Side-chain changes in a minibinder against a DUF5615 protein

The target is a bacterial DUF5615 domain-containing protein.

Target sequence: MKLLLDENLSRRIIPQILDAYPDSSQIALLGMDSANDRQVWAYAQQNGYMLVTQDSDFNEMSVLYGHPPKVIWLKCGNQPKQMMRAIPP

Starting minibinder sequence: SPTVEAARLVYKAMAGADTVEVESARVERKRERGQNVLQINIELVDDKGQIMDAVIRMAVPPNQ

The predicted pose of the binder on its target:
């Protein structure tokens, strides 16, 4: 399994995951920073990547077009959630 | 699940965290736009107490 990170995720993530997911890459590292969402989707499909994104558009594409590729949607907001541990009722 | 593990490791790298744990992983089946959809809702918690939600969705054949 190999991961393709969209352009909004830092390419500095890639060295930290290569032990677990060899051949993983990021859009900018592939020179695809001008590619539209359809081009990115087709590339991931053709090359056996799983997409990792912060954008709901690829997640919606997975419902419309099916897999491959599978999509991991990281729902990072600008508002970090509070720690939920040990919250009294 | 290898996909849940991928989400955990990407978040760990993104956050610069020492550890990330999968707090929960909930699987749903639902129907959207004429497709059967498998959705995995994941809560990830890092060593600083920050929480991130991750979602994995895929269209699946009937009876899957």
């Amino acid at each position: 399994m190999k991961l393709l990170l969209d352009e909004n995720l830092s390419r500095r993530i890639i060295p930290q995951i290569l032990d677990a997911y060899p051949d993983s890459s990021q859009i900018a590292l592939l020179g695809m920073d001008s590619a539209n969402d359809r081009q990115v989707w087709a590339y991931a499909q053709q090359n056996g990547y799983m997409l990792v994104t912060q954008d709901s558009d690829f997640n919606e594409m997975s419902v419309l077009y099916g897999h491959p590729p599978k999509v991991i949607w990281l729902k990072c907001g600008n508002q970090p959630k509070q720690m939920m541990r040990a919250i009294p009722p | 699940s290898p996909t849940v593990e991928a989400a955990r490791l990407v978040y760990k790298a993104m956050a610069g965290a020492d550890t990330v744990e999968v707090e929960s992983a909930r699987v749903e089946r639902k129907r959207e736009r004429g497709q059967n959809v498998l959705q995995i809702n994941i809560e990830l918690v890092d060593d600083k107490g920050q929480i991130m939600d991750a979602v994995i969705r895929m269209a699946v054949p009937p009876n899957q």

Every structure and binding outcome described here is a computational prediction rather than a measurement.

The first variant carries E32D, in the binder's first strand, where Glu32 only grazes the target's Val63. The modelled interaction is about as strong as that of the starting design, which remains the current lead. Aspartate keeps the charge on a shorter side chain and grazes Val63 too, so length seems to matter little here. Elsewhere, a salt bridge from binder Asp53 to target Lys81 disappears at no apparent cost.

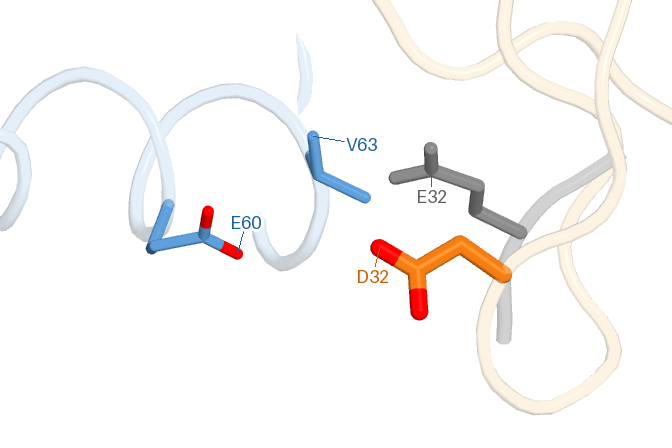
E32D beside target Glu60 and Val63, with the old side chain in gray, the new one in orange and the target's residues in blue. Each close-up shows one of several predicted models, with close polar atoms joined by dashes; the text follows the consensus of the predictions, so the two can differ.

I51D puts a charge in the binder's third strand, where Ile51 brushes the target's Lys81 and Gln82. The predicted stability of the complex hardly changes, and the mutation is not kept. Asp51 lightly touches target Cys76, binder Met14 gains contact with target Leu9, and the Asp53 salt bridge is again lost. Position 51 is probably too exposed for the exchange of a hydrophobic side chain for an acid to matter.

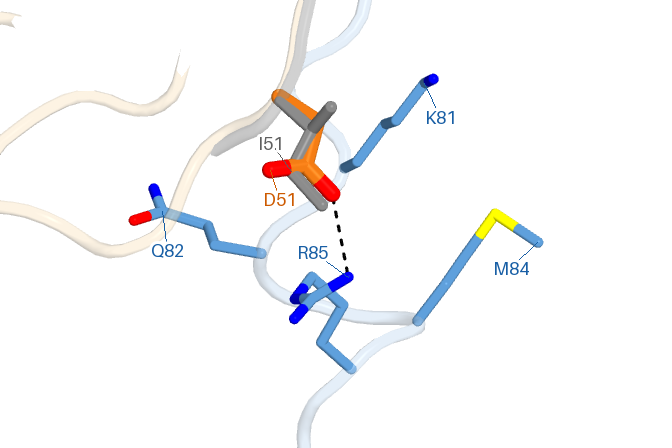
I51D with target Lys81, Gln82, Met84 and Arg85.

E43R reverses a charge in the binder's second strand, at a glutamate with no lasting target contact. The modelled interaction gets stronger, and this variant becomes the current lead. Arg43 does not engage the target either. Binder Met14 now rests against target Leu9 and binder Arg57 against target Val63, while the Asp53 salt bridge drops out. The Met14 and Asp53 changes also accompanied I51D without benefit, so the contacts offer no clear explanation, and the effect may be indirect.

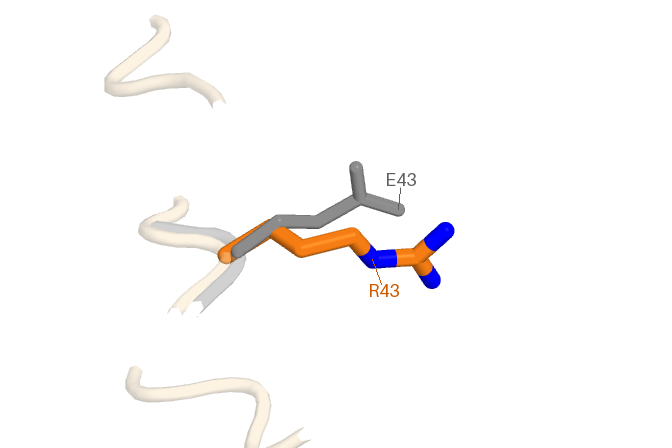
E43R, with no target residue near enough to be drawn.

In the binder's first strand, E23D shortens a glutamate that has no regular partner on the target. Predicted binding stays level, so Glu23 is retained. The aspartate finds no partner either, and the same charge outside the interface would be expected to behave much the same.

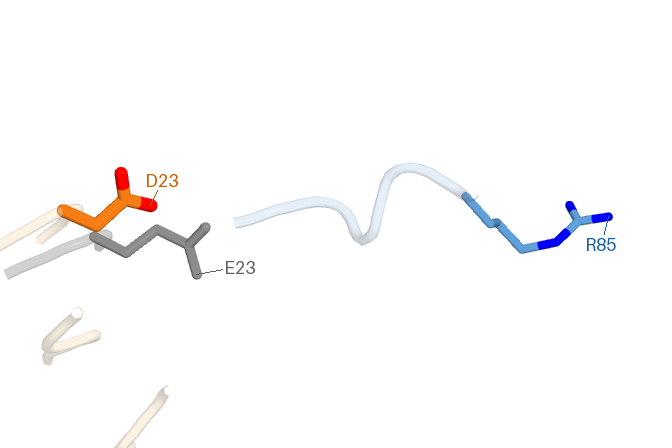
E23D with target Arg85.

T3V alters the start of the binder's helix, where Thr3 lies against the target's Met50 and Ile72. The complex is predicted to be about equally stable, and the current lead stands. Val3 keeps the contact with Met50 but loses the one with Ile72. Valine resembles threonine with a methyl in place of the hydroxyl, which suggests that the hydroxyl is dispensable and that extra hydrophobicity alone adds little.

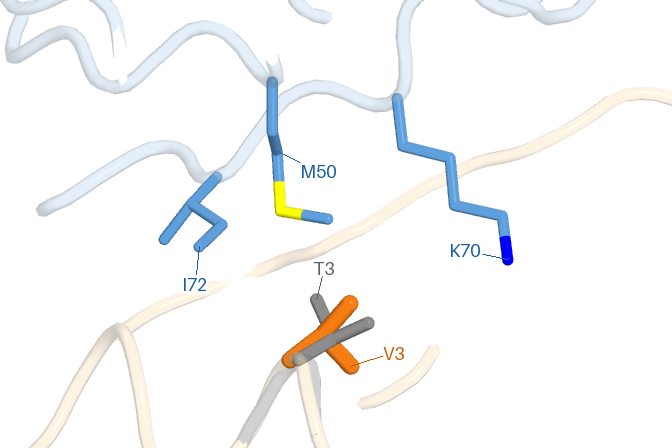
T3V with target Met50, Lys70 and Ile72.

R33T replaces an arginine in a binder loop that forms a salt bridge with the target's Glu60. The modelled interaction gets much weaker, and Arg33 stays. Thr33 only skims target Leu64. Binder Val37 leaves target Val63, which binder Lys30 now touches, and binder Ala7 settles against target Ile72. Threonine has neither the charge nor the reach of arginine, so the loop probably loses its hold on this part of the target.

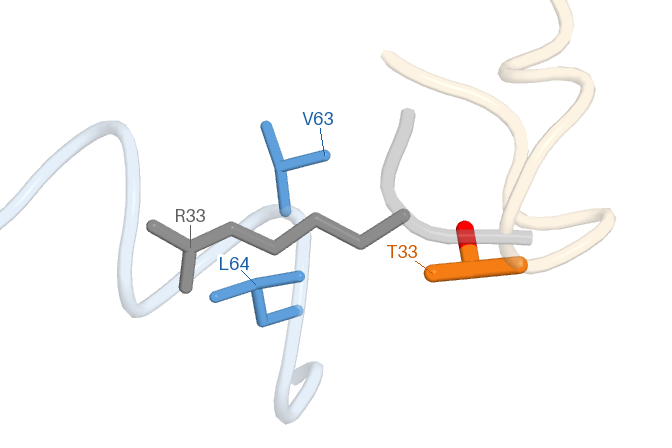
R33T with target Val63 and Leu64, the old binder superimposed on the new pose.

I56V removes one methyl group from a residue in the binder's third strand that sits against the target's Ile72. This mutation is predicted to stabilize the complex, and it joins E43R in the current lead. Val56 still contacts Ile72, and no contact changes to account for the gain. Both side chains are beta-branched and suit a strand, but the smaller may fit more comfortably where the two proteins meet.

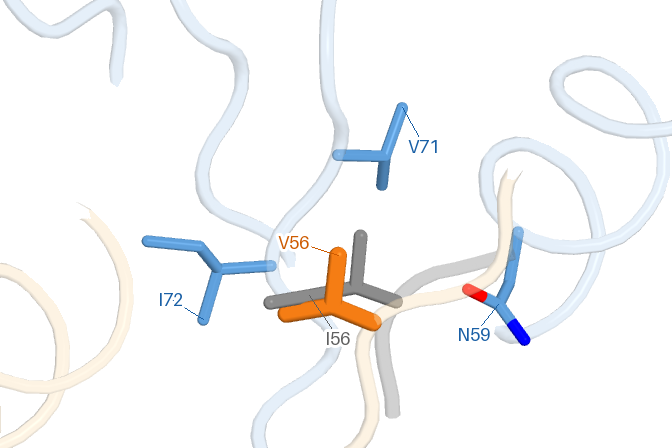
I56V with target Asn59, Val71 and Ile72.

D46S takes a negative charge from the binder's second strand, where Asp46 has no persistent contact with the target. The modelled interaction is essentially unchanged, and the mutation is set aside. Ser46 is likewise out of contact, and binder Arg33 stops packing against target Leu64 without evident penalty. Set beside E43R, this suggests that making the binder less negative is not enough in itself.

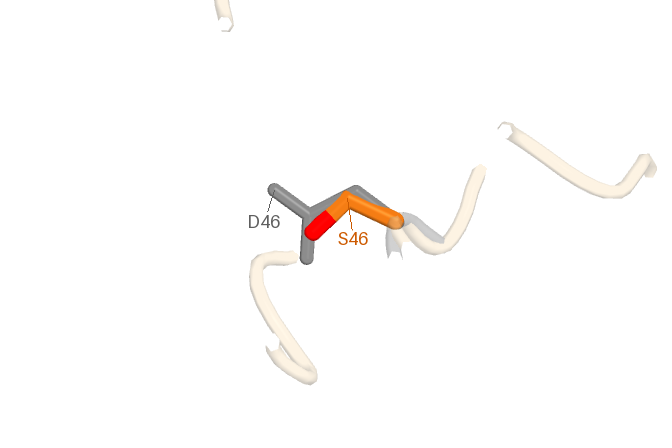
D46S, with no target residue close enough to show.

T3P returns to binder Thr3 and its contacts with the target's Met50 and Ile72. With proline here the modelled interaction gets stronger, and the variant takes over as the current lead. Pro3 touches Met50 but not Ile72, just as valine did, so that pattern cannot explain the difference. Farther away, binder Arg33 gains a hydrogen bond to the backbone of target Leu64 and packs against Tyr65, binder Gln35 meets target Gly66, and binder Met58 leaves target His67. Proline restricts the backbone and is well tolerated in the first turn of a helix, so it may steady the helix and subtly adjust how the binder sits.

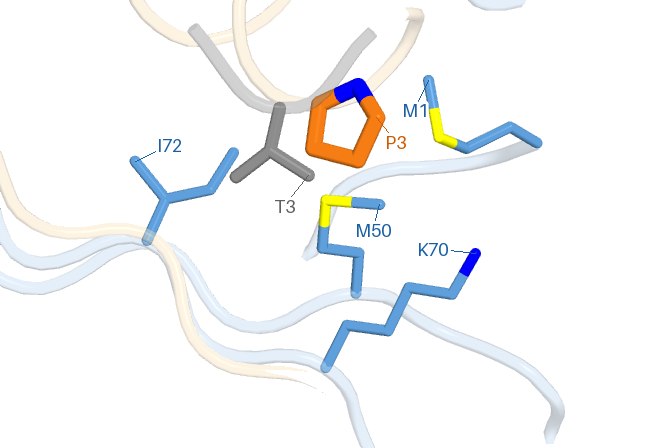
T3P with target Met1, Met50, Lys70 and Ile72.

V55W enlarges a residue in the binder's third strand. Val55 shares a backbone hydrogen bond with the target's Trp73 and nestles against both Trp73 and Lys75. The mutation is predicted to destabilize the complex severely and is dropped. Trp55 preserves the hydrogen bond and the packing with Trp73 but loses Lys75, and the contacts that Arg33 and Gln35 gained with T3P vanish. The indole ring is probably too bulky for a site that suits compact valine.

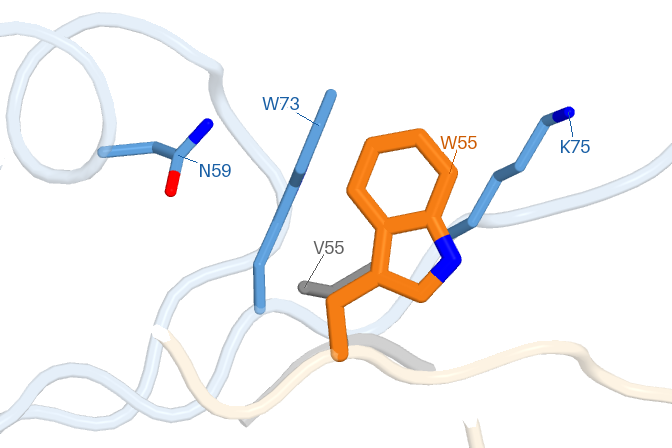
V55W with target Asn59, Trp73 and Lys75.

A7F places an aromatic ring on the binder's helix, where Ala7 makes only glancing contact with the target's Ile72 and Leu74. The modelled interaction becomes far weaker, so alanine is kept. Phe7 does reach target Leu74 and Cys76, but the binder shifts position. Although its Arg57 picks up target Trp73, its Pro3 leaves Met50, and Arg33 loses its hydrogen bond to Leu64 and its packing with Tyr65. The ring seems to act as a wedge, making local contacts at the expense of the overall fit.

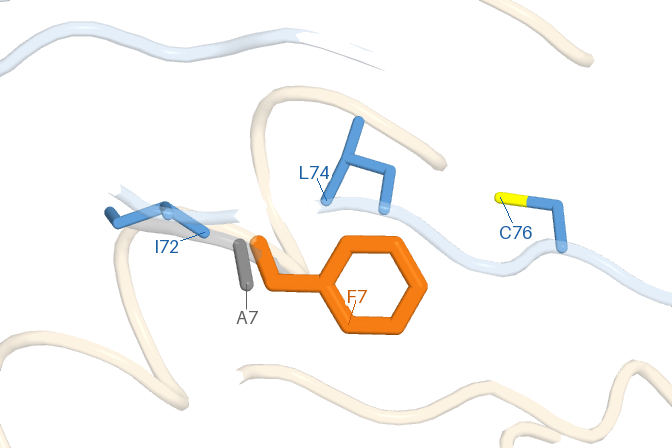
A7F with target Ile72, Leu74 and Cys76.

M58E introduces an acid in the binder's third strand, where Met58 lies against the target's Lys70. A large destabilization of the complex is predicted, and the current lead keeps its methionine. Glu58 still packs against Lys70 and even forms a salt bridge with it. However, binder Arg33 again loses the Leu64 hydrogen bond and the Tyr65 contact, and binder Gln35 no longer packs against target His67. A likely reason is that the ion pair does not repay the cost of drawing a carboxylate partly out of water, whereas methionine suits the nonpolar stem of lysine.

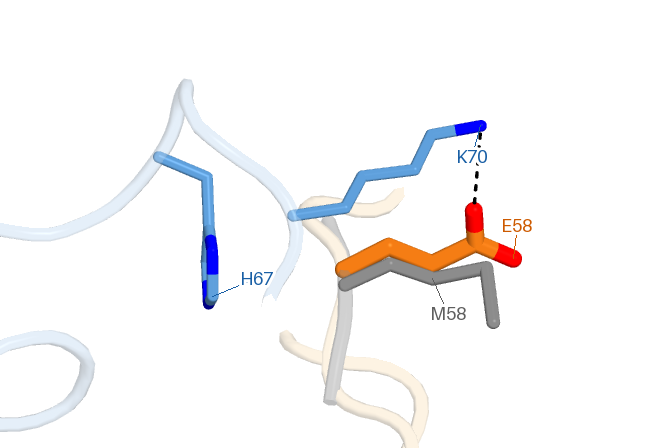
M58E with target His67 and Lys70.

E23Y swaps binder Glu23, which has no sustained target contact, for an aromatic residue. The modelled interaction gets neither stronger nor weaker, and the mutation is not carried forward. Tyr23 also fails to engage the target, so its larger surface presumably has nothing to bury itself against.

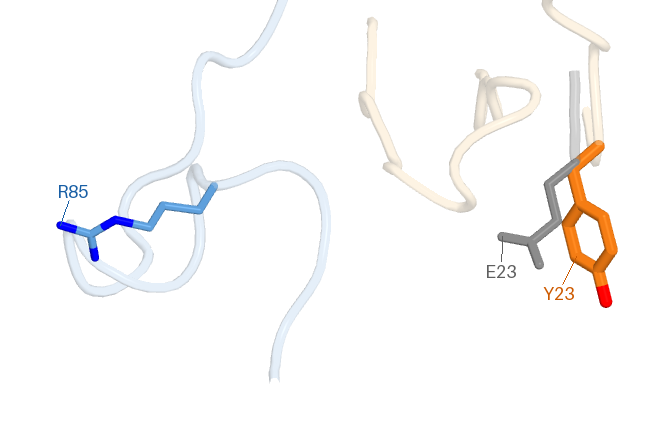
E23Y with target Arg85.

E23R gives the same non-contacting glutamate position the opposite charge. Predicted stability is much as before, leaving the current lead in place. Arg23 forms no lasting contact with the target. Aspartate, tyrosine and arginine all behave like glutamate here, which suggests that the benefit of the same charge reversal at position 43 depends on its location.

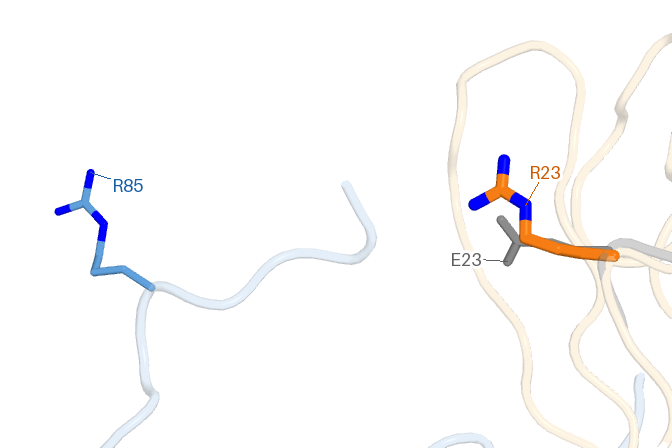
E23R with target Arg85.

I51K puts a positive charge at binder Ile51, which in the current lead has no consistent contact with the target. The modelled interaction holds about steady, and isoleucine remains. Lys51 gains no partner, though binder Val10 now touches target Leu74. Tolerance of either charge supports the idea that position 51 is largely exposed to solvent.

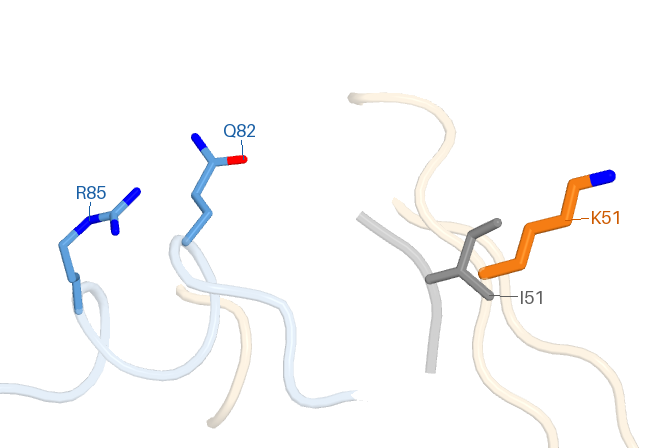
I51K with target Gln82 and Arg85.

A13I adds bulk to the binder's helix, where Ala13 rests against the target's Ile13 and Gln16. The mutation is predicted to leave the complex about as stable as before and is not adopted. The new isoleucine touches the same residues. Binder Leu9 gains contact with target Ile17, while binder Met14 loses contact with target Ile13. There appears to be room for a larger side chain, but the packing is redistributed with no net benefit.

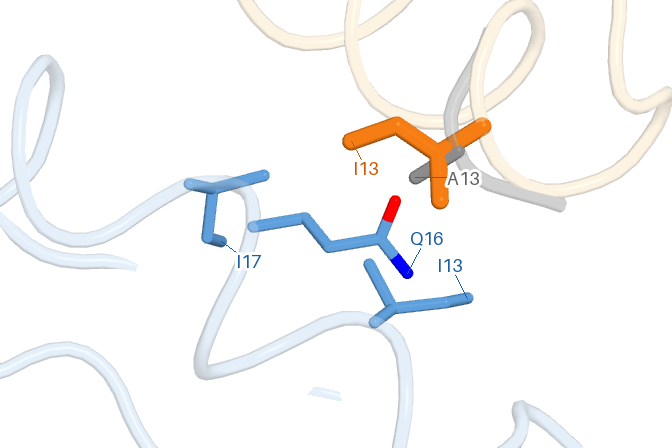
Binder mutation A13I with target Ile13, Gln16 and Ile17.

The best design of the series combines T3P, E43R and I56V. Its modelled interaction is far stronger than that of the starting design, and its interface is predicted with confidence.

Final sequence: SPPVEAARLVYKAMAGADTVEVESARVERKRERGQNVLQINIRLVDDKGQIMDAVVRMAVPPNQ

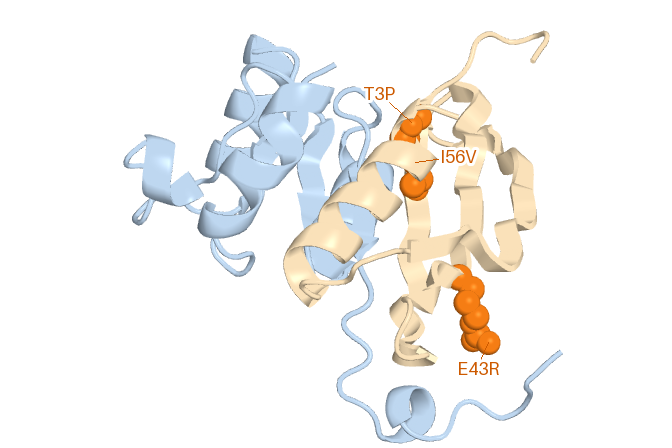
The whole final complex, with the target in pale blue, the binder in pale orange and the side chains that differ from the start as orange spheres.

For this target, the predictions favor a binder strand that pairs with a target strand. Binder Asp53, Val55 and Arg57 make backbone hydrogen bonds with target Lys75, Trp73 and Val71, respectively, while binder Met52 and Ala54 cover target Leu74. Compact, beta-branched side chains suit the middle of this strand, with valine preferred to tryptophan at binder position 55 and to isoleucine at 56. At 58, neutral methionine is favored over glutamate despite the neighboring target lysine.

The binder's helix supplies mostly nonpolar packing, with Pro2 on target Met1, Pro3 on Met50, Ala6 and Leu9 on Tyr21, and Ala13 and Met14 on the target's Ile13. The models favor proline at position 3 and a small residue at 7, while 13 accepts alanine or isoleucine. A long, positively charged arginine is preferred at binder position 33, where it holds target Leu64 and Tyr65, and nearby binder Gln35 engages target Gly66 and His67. Away from the contacts, arginine is favored over glutamate at 43 for unclear reasons, and the mutations tried at 23, 32, 46 and 51 make little difference.

The predictions argue against large aromatic residues at binder positions 7 and 55, an acid at 58, and a short, neutral residue at 33. Each of these is accompanied by lost contacts at position 33, so any new local contact should be weighed against what happens across the rest of the interface.